# Mutating a nanobody against a bacterial DUF6916 domain

The target is a bacterial DUF6916 domain-containing protein: MTRLPDYKAFKNNLNSTFTVRPDDGKAIDLELIEVKDLRQDTGQEQQPFSLIFMQKNKDVLLPQQMHELKHEKLGAFQILMVPITPEKDSFIYEVIFN

Starting nanobody, numbered sequentially rather than by an antibody scheme: QVKLQESGGGLVQPGESLTLSCAVSVRNLIAYVMGWYRQAPGKQREMVASISILGYTYYLDSVKGRFTVSRDNTKNTVKLQMNSLKPEDTAIYYCNAIVQRNWVFENYWGQGTQVTVSS

Modelled complex:
Amino acid sequence: MTRLPDYKAFKNNLNSTFTVRPDDGKAIDLELIEVKDLRQDTGQEQQPFSLIFMQKNKDVLLPQQMHELKHEKLGAFQILMVPITPEKDSFIYEVIFN
Amino acid sequence: QVKLQESGGGLVQPGESLTLSCAVSVRNLIAYVMGWYRQAPGKQREMVASISILGYTYYLDSVKGRFTVSRDNTKNTVKLQMNSLKPEDTAIYYCNAIVQRNWVFENYWGQGTQVTVSS
């Protein structure tokens, strides 16, 4: 399996749109609304970070599992998406890279 | 191999409370997203509550405000506090642990514990 995008790649594409296609074939748009550095004082080669994605509509909740995300600049990759407390009109998802 | 063992299920009256516990056989629980799922007869399994690595929670709408998920990473346990139980909460409840390690997705399930709320 090849590398996922790194912290800098996501940081440079903050507020951009990613897409996921669930089983029914309709694309769901996800906005990257937060990229957070989780590195402590170690400074190791792998930089831990988190992402927050926002899904503006609540028609379909993406289940807590691996999803293939697509992005015009970052390409396609699979990541574990974790639904967290939704907002009034949006589902919110956390992704953790360690 | 990760093993999960649920406990705390039983038969209760409407309005009563139960606490489910899940013991997880891992060296370090902190790396896992933990969840509670349930399956009633004739229905699909559904996520009831989830707690992320960073401690964010998610709840199924019908249990929000009544159920609370928590984790104790030092004891490798996850708990589901279920208050104001209703007959509709009757189901087998499963503990779930998931993690993405590099590019490998790991997904582990317990055997389940029965919760029955009399009607």

All structures and binding changes here are computational predictions, not experimental observations.

## The binder's aromatic contacts

With Y56V in place, the target is predicted to be engaged far worse than by the starting design, our template. In the binder's CDR2, Y56 lies against target I84 and E94. With valine, the model finds no reliable binding arrangement, perhaps because this short side chain cannot span the same surface.

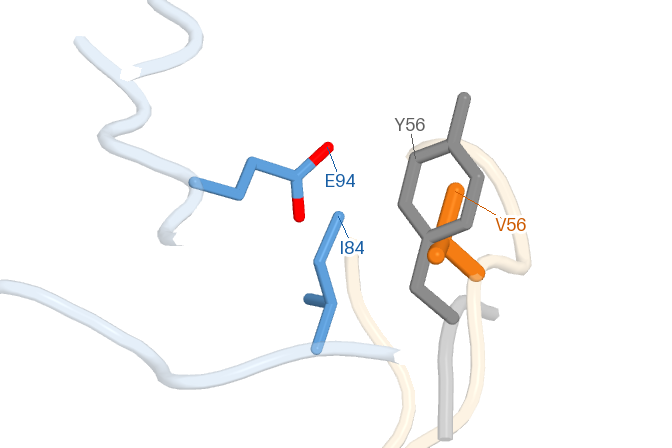
Y56V beside target I84 and E94, with the old side chain gray, the new one orange and target residues blue. Only one of the repeated predictions is pictured each time, with dashes for its possible hydrogen bonds; the discussion ignores those that don't recur across predictions.

F105P on the target: probable severe impairment. The binder's F105, in CDR3, rests on target M66, whereas the proline candidate has no dependable placement. Proline restricts the backbone and offers less hydrophobic surface, and either could be responsible.

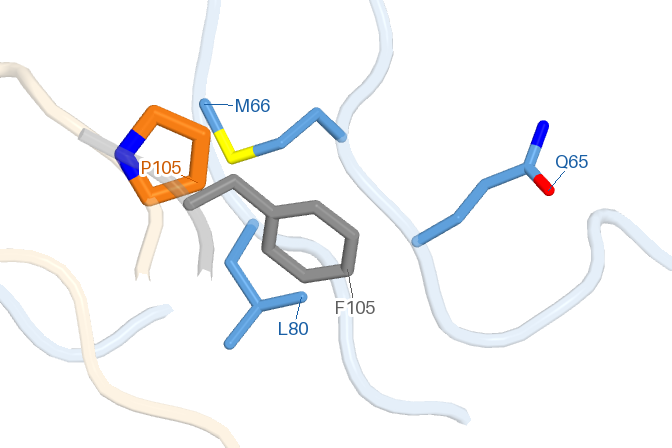
F105P with target Q65, M66 and L80.

Under F105I, predicted affinity for the target goes up. Isoleucine keeps the M66 contact, so a branched hydrophobic group seems to suit this spot. Elsewhere, the backbone of binder I53 gains a hydrogen bond to target E94, and binder L54 and W103 reach target L38 and L4, respectively. These gains may outweigh the loss of binder S50 and I98 contacts with target Q64, and of Y56 with target E94. This candidate becomes the template.

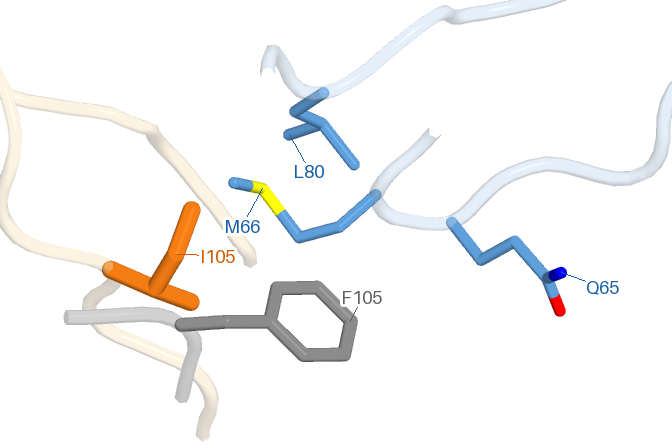
F105I with target Q65, M66 and L80.

## CDR2 beside target E94

Looking at S52T, the predicted binding verdict is unfavorable. Serine and threonine both hydrogen-bond to target E94, and threonine also presses against it. However, neighboring binder I53 loses its backbone hydrogen bond to E94, suggesting that the extra methyl group nudges the loop in this template.

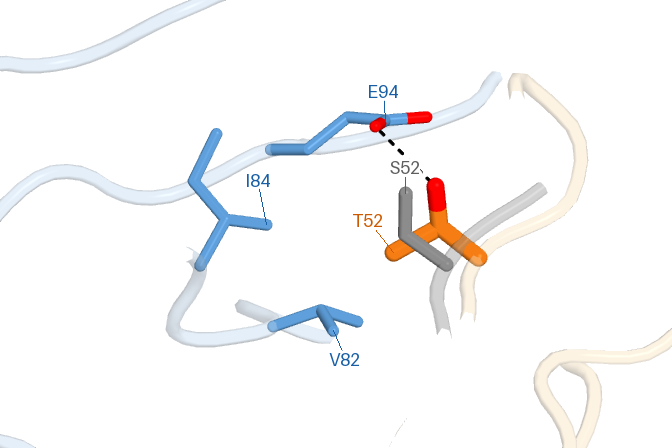
S52T with target V82, I84 and E94.

With I53L, the binder may well bind less avidly, according to the model. Leucine still contacts target I96, but this position's backbone bond to target E94 disappears, as does the contact between binder L54 and target L38. Moving the side chain's branch point may change how CDR2 sits.

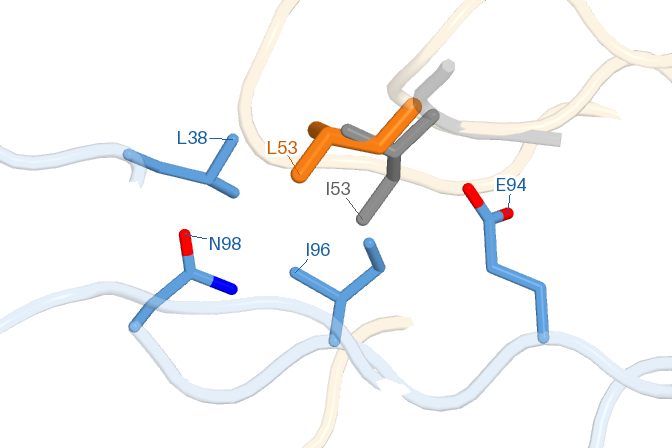
I53L with target L38, E94, I96 and N98.

## Around the three CDR loops

With W103G in place, modelled engagement is much poorer than the template's. The CDR3 tryptophan lies on target L4, while glycine only grazes target M66, and binder I53 loses its bond to target E94. Removing a large hydrophobic surface and loosening the loop could both contribute.

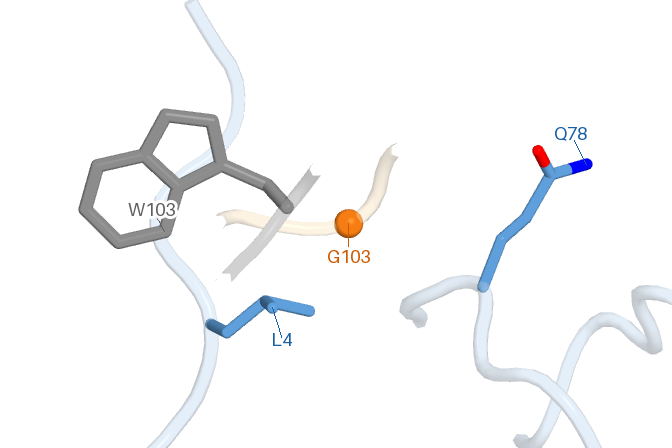
W103G with target L4 and Q78.

Y32L on the target: a large impairment is predicted. Binder Y32, in CDR1, has no persistent target contact, yet the leucine candidate cannot be positioned with confidence. The contacts do not explain this result.

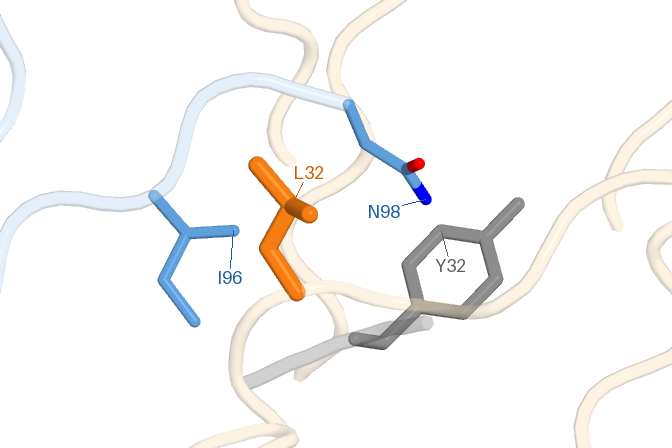
Y32L with target I96 and N98.

Under S52D, computed affinity falls sharply. The binder's serine donates a hydrogen bond to target E94, whereas aspartate would put one negative charge beside another. No convincing complex emerges, consistent with repulsion.

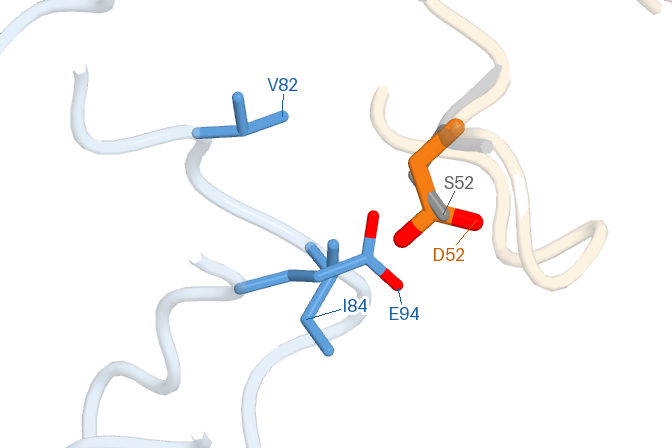
S52D, laid onto the earlier design's pose, with target V82, I84 and E94.

For A31V, the modelled verdict is strongly unfavorable. In CDR1, alanine just brushes target N98, and valine makes no lasting contact. Binder Y56 regains target E94, but I53 loses its backbone bond to that residue. The added bulk may disturb the neighboring loops.

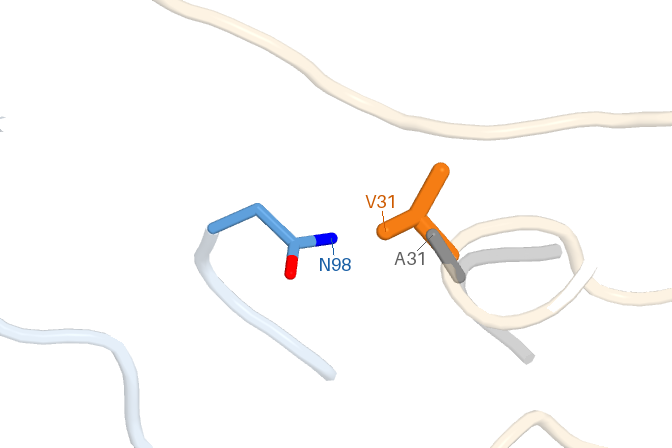
A31V with target N98.

With S50P, I53V, N96Y and N102D together, the binder is expected to bind far less avidly. In the template, binder I53 contacts target I96 and E94. The others only skim the target: binder S50 at Q64 and P83, N96 at Q64, and N102 at L4. No trustworthy arrangement results, and the blame cannot be divided among backbone restriction, altered bulk and added charge.

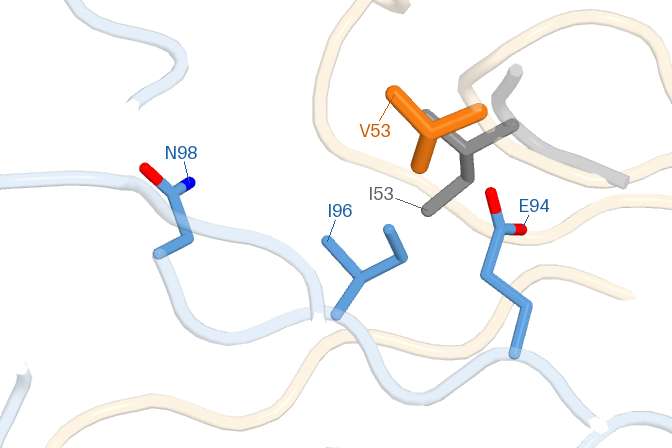
I53V with target E94, I96 and N98.

With L54I, Y56K, Y58E and R101K in place, predicted engagement is far weaker than the template's. Binder L54 ordinarily covers target L38, E94 and I96, Y56 meets I84, and Y58 spreads across L61, P83, I84 and P86. Binder R101 has no regular partner. The model cannot settle on a complex. Glutamate looks ill suited to the nonpolar patch under Y58, though this candidate does not isolate it.

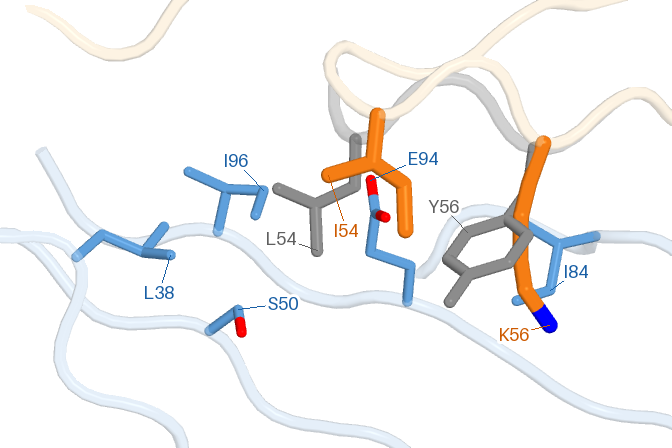
L54I and Y56K, laid onto the earlier design's pose, with target L38, S50, I84, E94 and I96.

I30P on the target: probable improvement in computed binding. Neither isoleucine nor proline at this CDR1 position keeps a steady target contact, so direct interactions offer no explanation. Proline may hold the loop in a useful shape. I30P joins F105I in the template.

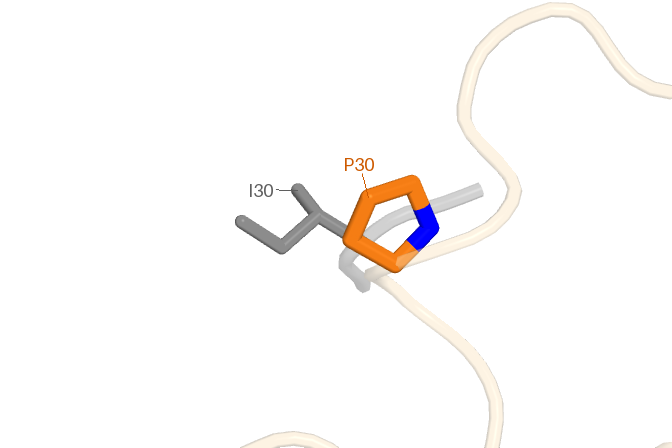
I30P, with no target residue close enough to be drawn.

Under L54H, predicted affinity drops steeply. The binder's leucine sits against target L38, E94 and I96, while the histidine candidate finds no secure placement. A flat, polar ring is probably a poor match for the two aliphatic partners.

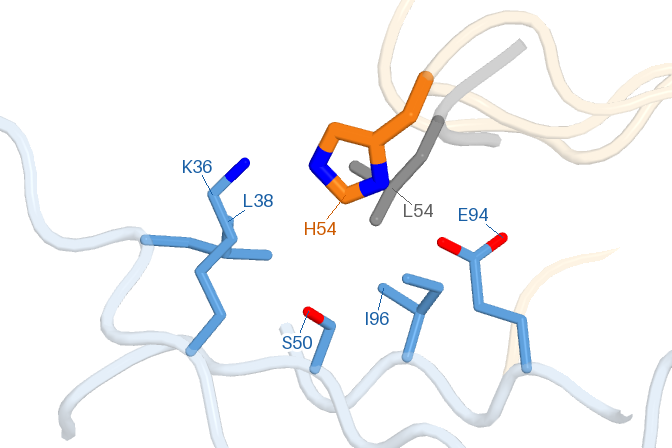
L54H with target K36, L38, S50, E94 and I96.

## CDR2 and CDR3 across the target's strands

Looking at T57L, V99W, W103H and I105F together, the computed verdict is unfavorable. Binder position 57 keeps its hydrogen bonds to target T85, as backbone bonds can despite a new side chain. Binder 99 loses a faint contact with target L80, 103 moves from target M1 in this template to L4, and 105 stays on M66.

Binder M47 and I98 gain target P83 and Q64, respectively, but Q100 loses target M66 and a hydrogen bond to the Q78 backbone. Undoing the helpful F105I may contribute, although the effects cannot be separated.

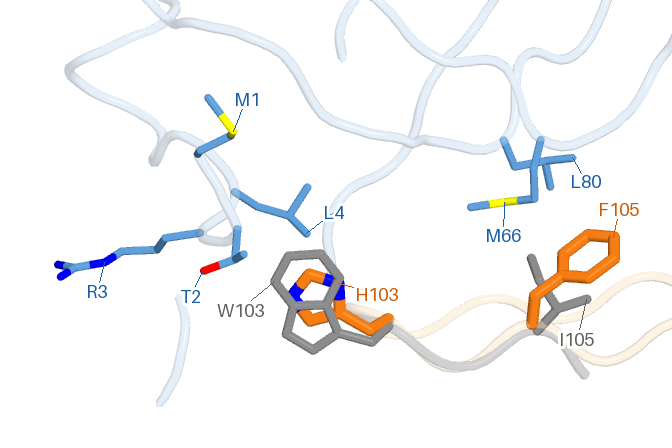
W103H and I105F with target M1, T2, R3, L4, M66 and L80.

With I53L, now on the template carrying P30, the model suggests much less avid binding. Leucine again keeps target I96 and gives up the backbone bond to target E94. A new contact between binder I105 and target L80 apparently does not compensate. Both templates therefore favor isoleucine over its isomer.

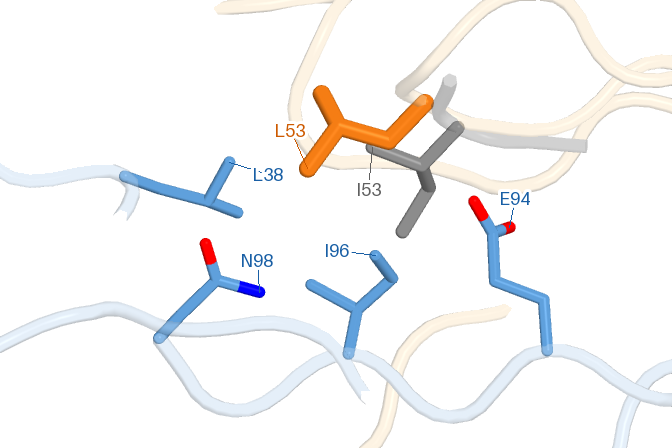
I53L on the P30 template, with target L38, E94, I96 and N98.

With Y32L, S52T, Y56R and I98F in place, the target is predicted to be engaged better than by the template. Where binder Y56 met only target I84, arginine lies along target I52, I84 and E94 and forms a salt bridge with E94. Its long stem and positive tip suit this mixed surface. Binder F98 extends the old L80 contact to target Q64 and Q65. Binder T52 keeps the hydrogen bond to E94 and adds target V82, and L32 now reaches target N98.

Binder V33, M47 and I105 gain target Q64, P83 and L80, respectively, while I53 loses its bond to E94, Y58 loses P86 and Q100 loses M66. Y32L and S52T each hurt alone on an earlier template, so their effects may depend on context, or the other mutations may outweigh them. No single mutation can be credited, and all four are kept.

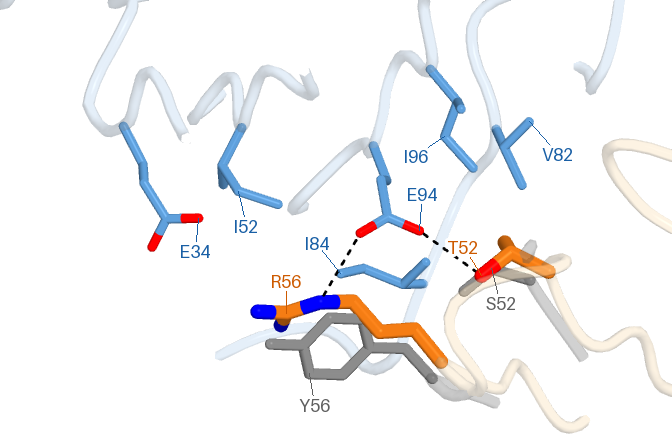
Y56R and S52T with target E34, I52, V82, I84, E94 and I96.

## What the target wants from a binder

The best design combines I30P, Y32L, S52T, Y56R, I98F and F105I. It has a confidently modelled interface and is predicted to bind far better than the starting nanobody.

Its sequence: QVKLQESGGGLVQPGESLTLSCAVSVRNLPALVMGWYRQAPGKQREMVASITILGRTYYLDSVKGRFTVSRDNTKNTVKLQMNSLKPEDTAIYYCNAFVQRNWVIENYWGQGTQVTVSS

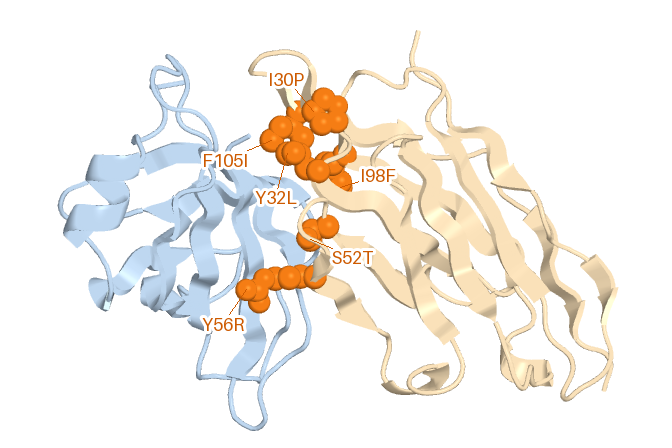
The final complex, with the target pale blue, the binder pale orange and side chains that differ from the start as orange spheres.

The predictions favor a CDR2 that complements target E94, with a small hydroxyl side chain at binder 52 and, in the best combination, arginine at 56. Around these they favor nonpolar coverage: binder I53 and L54 over target I96 and L38, and Y58 over L61, P83 and I84. Binder 57 ties its backbone to target T85. The backbone bond from binder I53 to E94 often accompanies better outcomes, but the best design does without it.

In CDR3, the predictions favor hydrophobic groups near target L80 and M66, with isoleucine at binder 105 and phenylalanine at 98, the latter supported only in combination. They also favor keeping binder W103 and placing proline at 30.

As single changes to the binder, they disfavor aspartate at 52, leucine at 53, histidine at 54, valine at 31 or 56, glycine at 103 and proline at 105. L32 and T52 are favored only as part of the combination with R56 and F98.